# Editing a nanobody against a phage tail assembly protein

The target is a phage tail assembly protein, or possibly one domain of it: MMADTVDFRLDYPVEFKGEKIEVLSFRRRKARDLVAMDAVKGDMAKTMAMYASMCGRPLPVIEDMDADDFERMVEATLPLMGKAAAVAAAVAERQAKEPASP

The starting binder is a nanobody: EVQLAESGGGLVEPGGSLRLSCAASGRTFLILLMGWGRQAPGKQRELVATIMRSGITNYVDSVKGRFTISRDNAKNTVYLQMNSLKPEDTAVYYCNAVQLLSPDTFKDSWGQGTQVTVSS

The site is mostly helical, with hydrophobic target residues such as M37, M44, F70 and V74 alongside charged ones such as R29, D43, D68, E71 and E75. The nanobody's CDR1 loop rests against target F70 and V74, CDR2 meets the neighboring acids, and CDR3 reaches toward target M37 and R29.

Numbering runs sequentially along each chain and follows no antibody scheme. All structures and effects here come from computation, not from experiment. Each round edits the best design so far, called the reference.

## Round 1: L100M

L100M, in CDR3, is predicted to stabilize the complex and joins the reference. Leucine only grazes target V74, whereas methionine packs against it. The longer, more flexible side chain probably reaches this hydrophobic surface more easily.

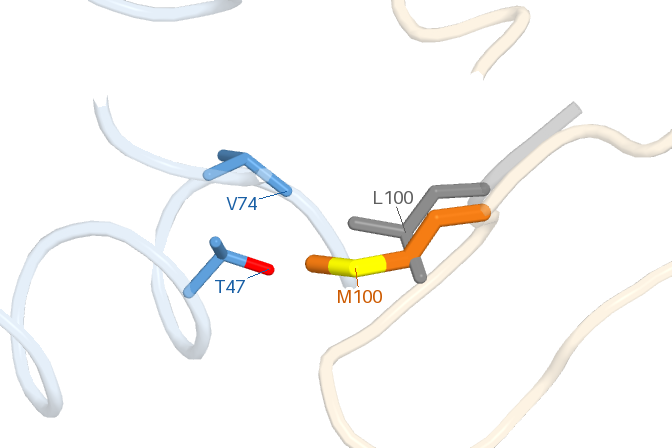
L100M, with the old side chain in gray, the new one in orange, and target T47 and V74 in blue. Dashes in these pictures mark polar contacts in a single prediction; the description keeps to bonds found in a majority of the models.

## Round 2: L33I and P103L

Together, L33I in CDR1 and P103L in CDR3 are predicted to destabilize the complex. I33 merely brushes target A88. L103 keeps proline's contacts with target M37 and M50 but trades packing on T47 for a backbone hydrogen bond, and binder F29 loses target A67. Either edit could be responsible.

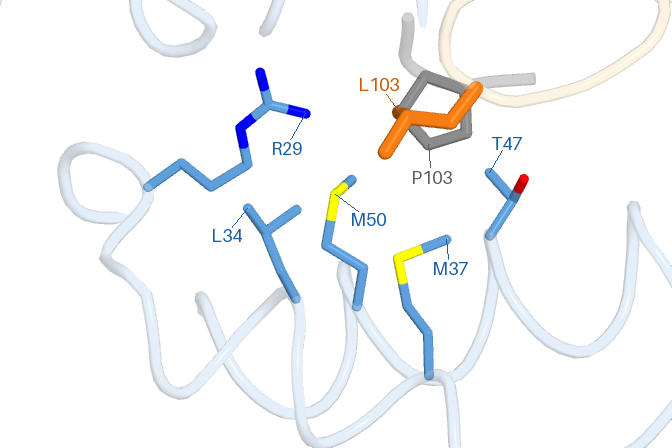
P103L with target R29, L34, M37, T47 and M50.

## Round 3: L30P and D108S

Pairing L30P in CDR1 with D108S in CDR3 is predicted to destabilize the complex. Proline, which has no backbone NH, loses the hydrogen bond to target E71 and the packing on V74. Binder F29 also lets go of target A67, F70 and E71. Position 108 has no steady contact before or after, so CDR1 is the likelier cause.

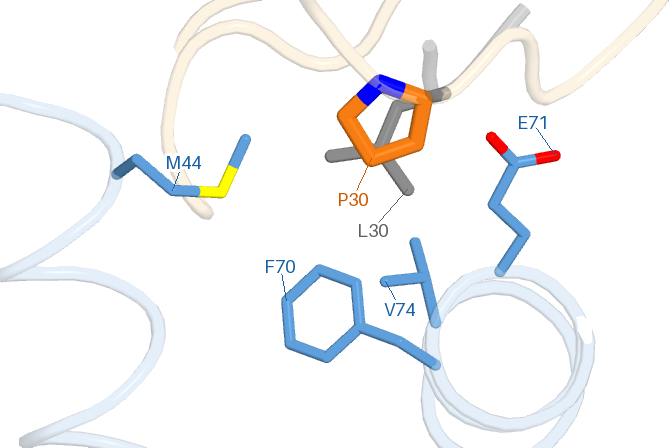
L30P with target M44, F70, E71 and V74.

## Round 4: S54T and D104S

S54T in CDR2 and D104S in CDR3 are predicted to destabilize the complex greatly. Threonine still hydrogen-bonds to target E75, though the backbone bond disappears. S104 gives up the salt bridge to target R29, and the nanobody shifts. New contacts with target V91 and R94 apparently fail to compensate.

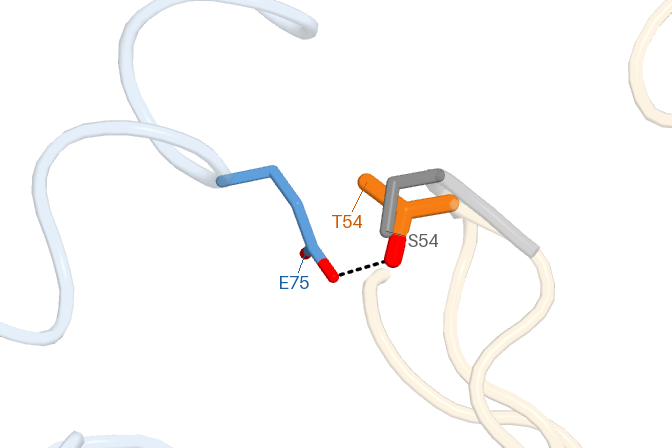
S54T beside target E75.

## Round 5: I56K

I56K, in CDR2, leaves predicted stability about the same and is not kept. Isoleucine has no steady contact, and lysine only skims target E75 without forming a salt bridge.

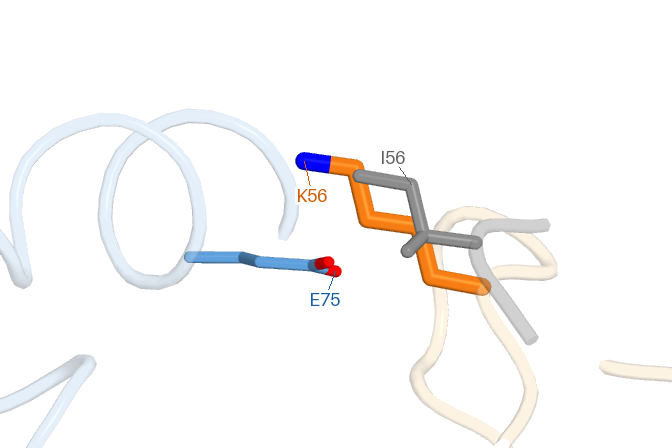
I56K beside target E75.

## Round 6: V98I

The CDR3 edit V98I is predicted to be roughly neutral, so the reference stands. Valine makes no lasting contact, and the extra carbon of isoleucine only just reaches target V91.

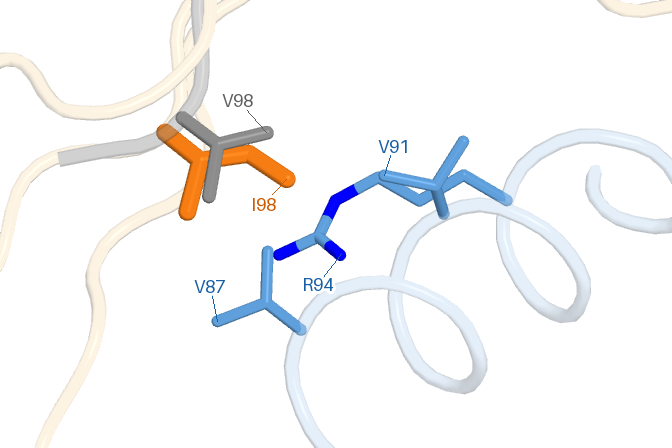
V98I with target V87, V91 and R94.

## Round 7: S102N

S102N, in CDR3, is predicted to stabilize the complex and is carried forward with L100M. Serine already sits against target D43. Asparagine keeps that contact and adds a hydrogen bond, which plausibly explains the gain, since its amide is a good donor for a carboxylate.

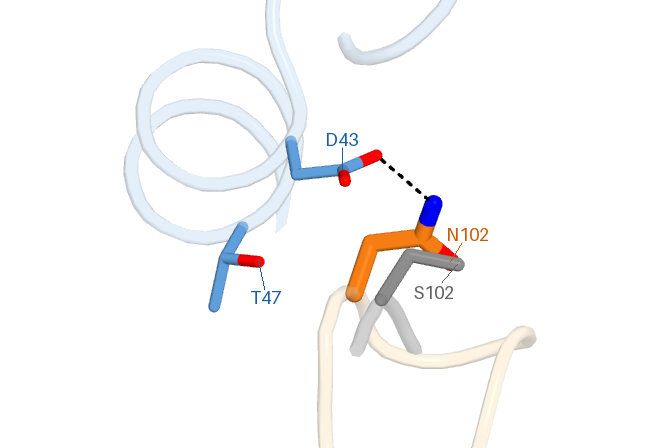
S102N with target D43 and T47.

## Round 8: R53K and P103Q

Combining R53K in CDR2 with P103Q is predicted to destabilize the complex severely. Lysine preserves the salt bridges to target D68 and E71. Glutamine hydrogen-bonds to target T47 but loses proline's packing on T47 and M81, and binder N102 loses its bond to target D43. The contacts point toward position 103, though the edits are not tested separately.

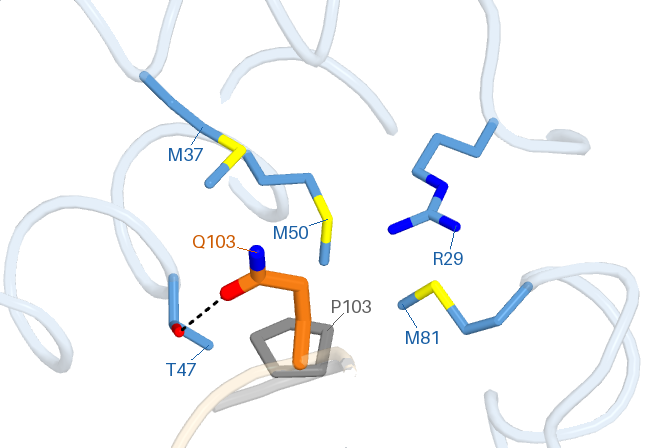
P103Q with target R29, M37, T47, M50 and M81.

## Round 9: L32P and D108N

L32P in CDR1, made with D108N, is predicted to destabilize the complex. Leucine's contacts with target V74 and L78 vanish, while N108 rests on target Q95 just as aspartate does. Lost hydrophobic packing is the more likely explanation.

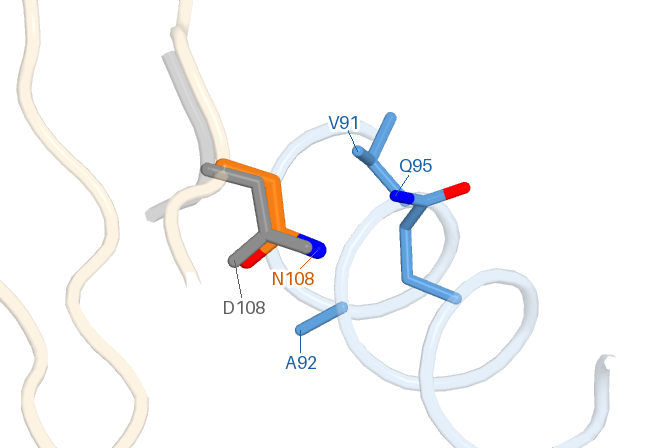
D108N with target V91, A92 and Q95.

## Round 10: M52N and F106W

M52N in CDR2 and F106W in CDR3 make little difference to predicted stability, and neither is kept. N52 adds a hydrogen bond to target Q95. As the nanobody shifts, tryptophan exchanges phenylalanine's contact with target A88 for A86, V87, A90 and R94. A broader footprint need not be a better one.

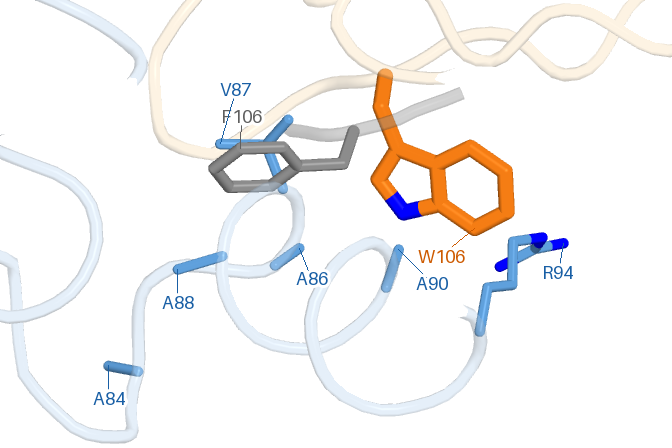
F106W with target A86, V87, A88, A90 and R94.

## Round 11: V98I

Tried on the reference that now carries N102, V98I leaves predicted stability essentially unchanged and is set aside. Valine lightly touches target A92, and isoleucine finds no steady partner.

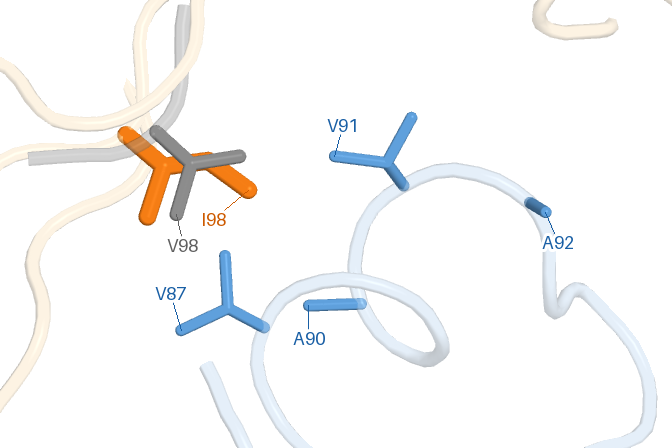
V98I with target V87, A90, V91 and A92.

## Round 12: Q99R and F106H

The CDR3 edits Q99R and F106H are predicted to be about neutral and are not retained. Neither residue at 99 engages the target. Histidine lies against target V87 and A90 in place of A88, and the shifted nanobody gains contacts with target R94 and Q95 while losing L78. These changes may cancel out.

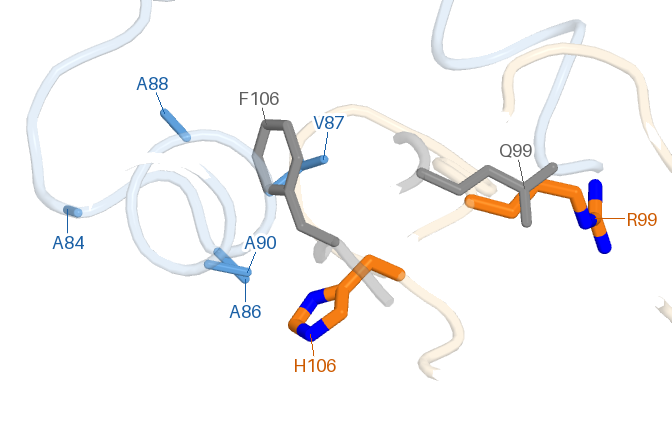
F106H and Q99R with target A86, V87, A88 and A90.

## Round 13: P103W

P103W alone is predicted to destabilize the complex. Tryptophan reaches target D43 and K46 but gives up packing on T47 and M81, and binder D104 loses its salt bridge to target R29. Leucine and glutamine also appear here in less favorable designs, suggesting that compact, rigid proline helps position its neighbors.

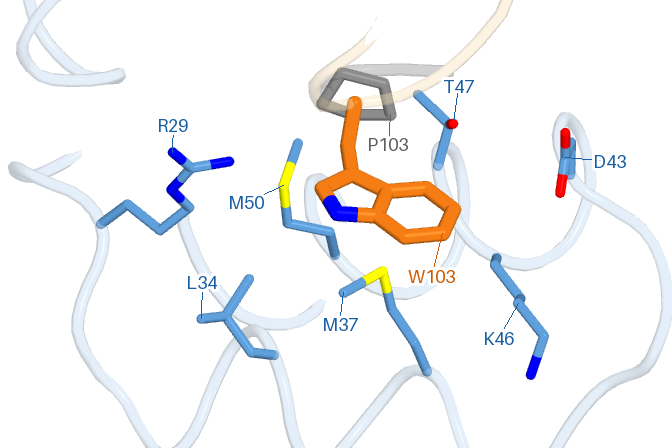
P103W with target R29, M37, D43, K46, T47 and M50.

## Round 14: D104E

D104E has no clear effect on predicted stability, so aspartate stays. Glutamate maintains the salt bridge to target R29, which suggests that charge matters more here than exact length.

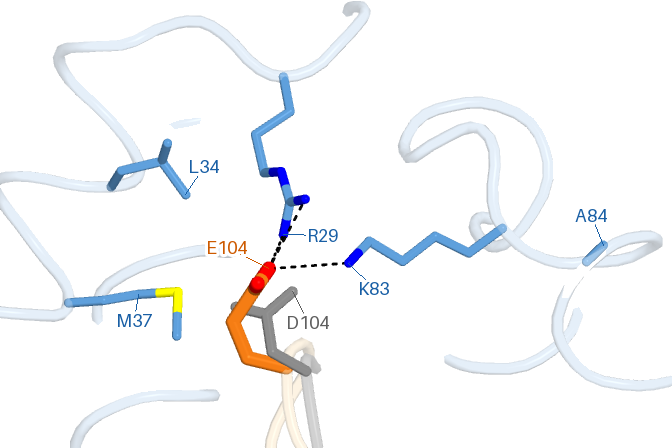
D104E with target R29, L34, M37, K83 and A84.

## Round 15: L30F

L30F is predicted to destabilize the complex. Phenylalanine keeps leucine's contacts and adds target M44, but binder F29 loses target A67 and binder L32 loses target V74. The larger ring seems to fit at its neighbors' expense.

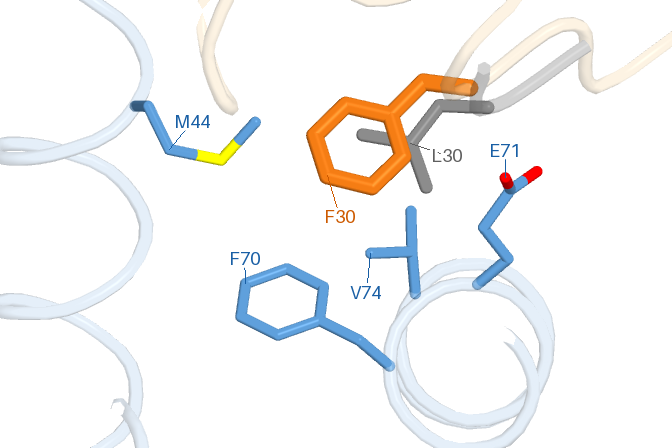
L30F with target M44, F70, E71 and V74.

## Round 16: R27F and L101Y

R27F in CDR1 and L101Y in CDR3 are predicted to destabilize the complex sharply. Position 27 loses a faint contact with target M44, and tyrosine only grazes target D43, where leucine packs. Binder F29 and L32 also lose target A67 and L78, respectively. No single loss clearly explains so large a drop.

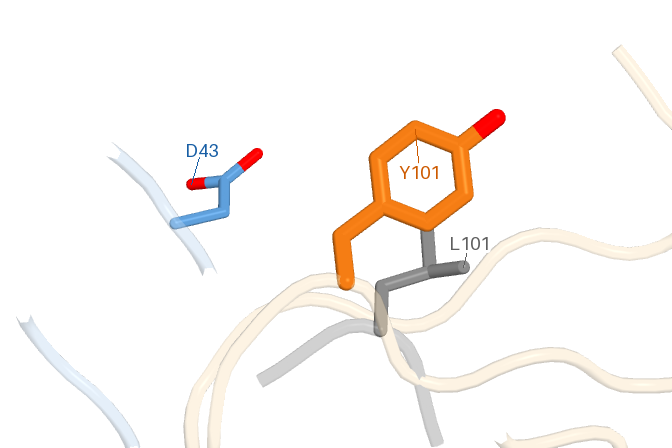
L101Y beside target D43.

## Round 17: T105R and F106L

T105R and F106L, both in CDR3, are predicted to stabilize the complex and enter the reference. Threonine has no steady partner, but arginine forms a salt bridge with target D43. Leucine settles on target A86 and V87 in place of A88, and the nanobody shifts, gaining contacts with target R94 and Q95. The new charge pair is an appealing explanation, but neither edit can be credited alone.

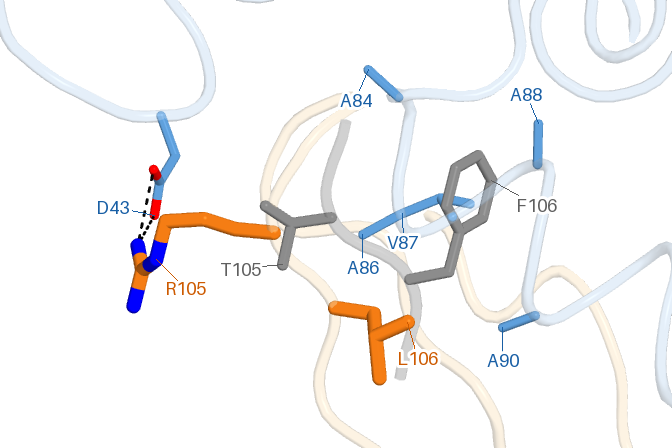
F106L and T105R with target D43, A86, V87 and A88.

## Round 18: L101N and D104I

L101N with D104I is predicted to destabilize the complex greatly. Asparagine retains only a trace of leucine's contact with target D43. Isoleucine meets target M37 but cannot form the salt bridge to R29, and the nanobody shifts. As in round 4, removing this acid accompanies a large loss, although a second edit is present both times.

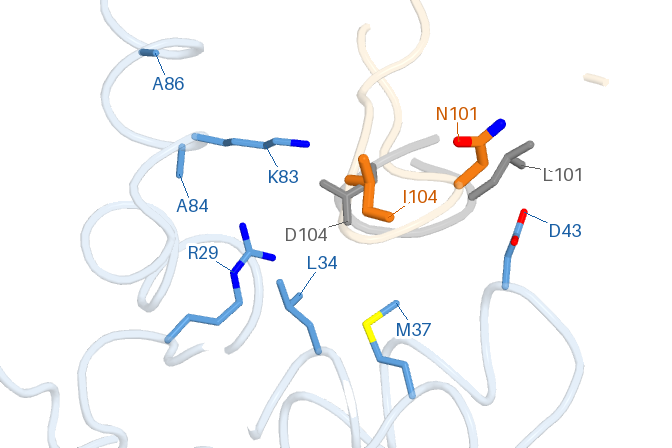
D104I and L101N with target R29, L34, M37 and D43.

## Round 19: L30E and L106M

L30E and L106M together are predicted to destabilize the complex severely. Glutamate keeps the backbone hydrogen bond to target E71 but loses the packing on F70, E71 and V74. A negative charge probably suits this hydrophobic, acidic patch poorly. Methionine loses target A86 and scarcely reaches V87 as the nanobody shifts.

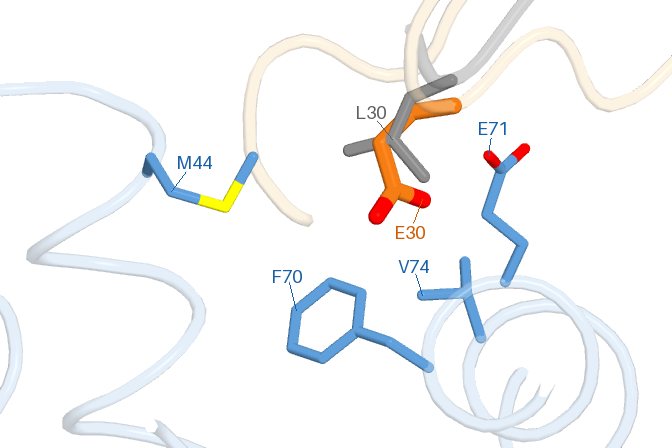
L30E with target M44, F70, E71 and V74.

## The final design: L100M, S102N, T105R and F106L

The best design overall comes from round 17: EVQLAESGGGLVEPGGSLRLSCAASGRTFLILLMGWGRQAPGKQRELVATIMRSGITNYVDSVKGRFTISRDNAKNTVYLQMNSLKPEDTAVYYCNAVQMLNPDRLKDSWGQGTQVTVSS

Its complex is predicted to be far more stable than the starting one, and its interface is modelled with confidence.

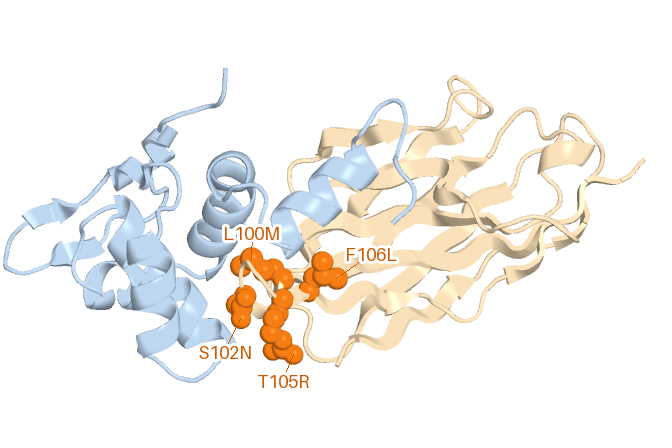
The final complex, with the target in pale blue, the binder in pale orange and the side chains changed from the start as orange spheres.

## What this target wants from a binder

Around target M44, F70 and V74, the predictions favor a hydrophobic cluster of binder F29, L30 and L32, joined by a flexible methionine at 100. In CDR2, binder R53 supplies a positive charge for target D68 and E71, and the small, polar S54 hydrogen-bonds to target E75.

In CDR3, they favor proline at 103 against target M37, T47 and M50, and an acid, either aspartate or glutamate, at 104 for target R29. Target D43 is met by packing from binder L101, a hydrogen bond from N102 and a salt bridge from R105. Leucine at 106, favored together with R105, covers target A86 and V87. The edits tried at binder positions 56 and 98 make little difference.

The predictions argue against proline at binder positions 30 and 32, extra bulk or negative charge at 30, larger residues at 103, and losing the acid at 104 or the leucine at 101, though much of that evidence comes from paired edits. They also caution against gaining a contact with a bigger side chain when its neighbors lose theirs.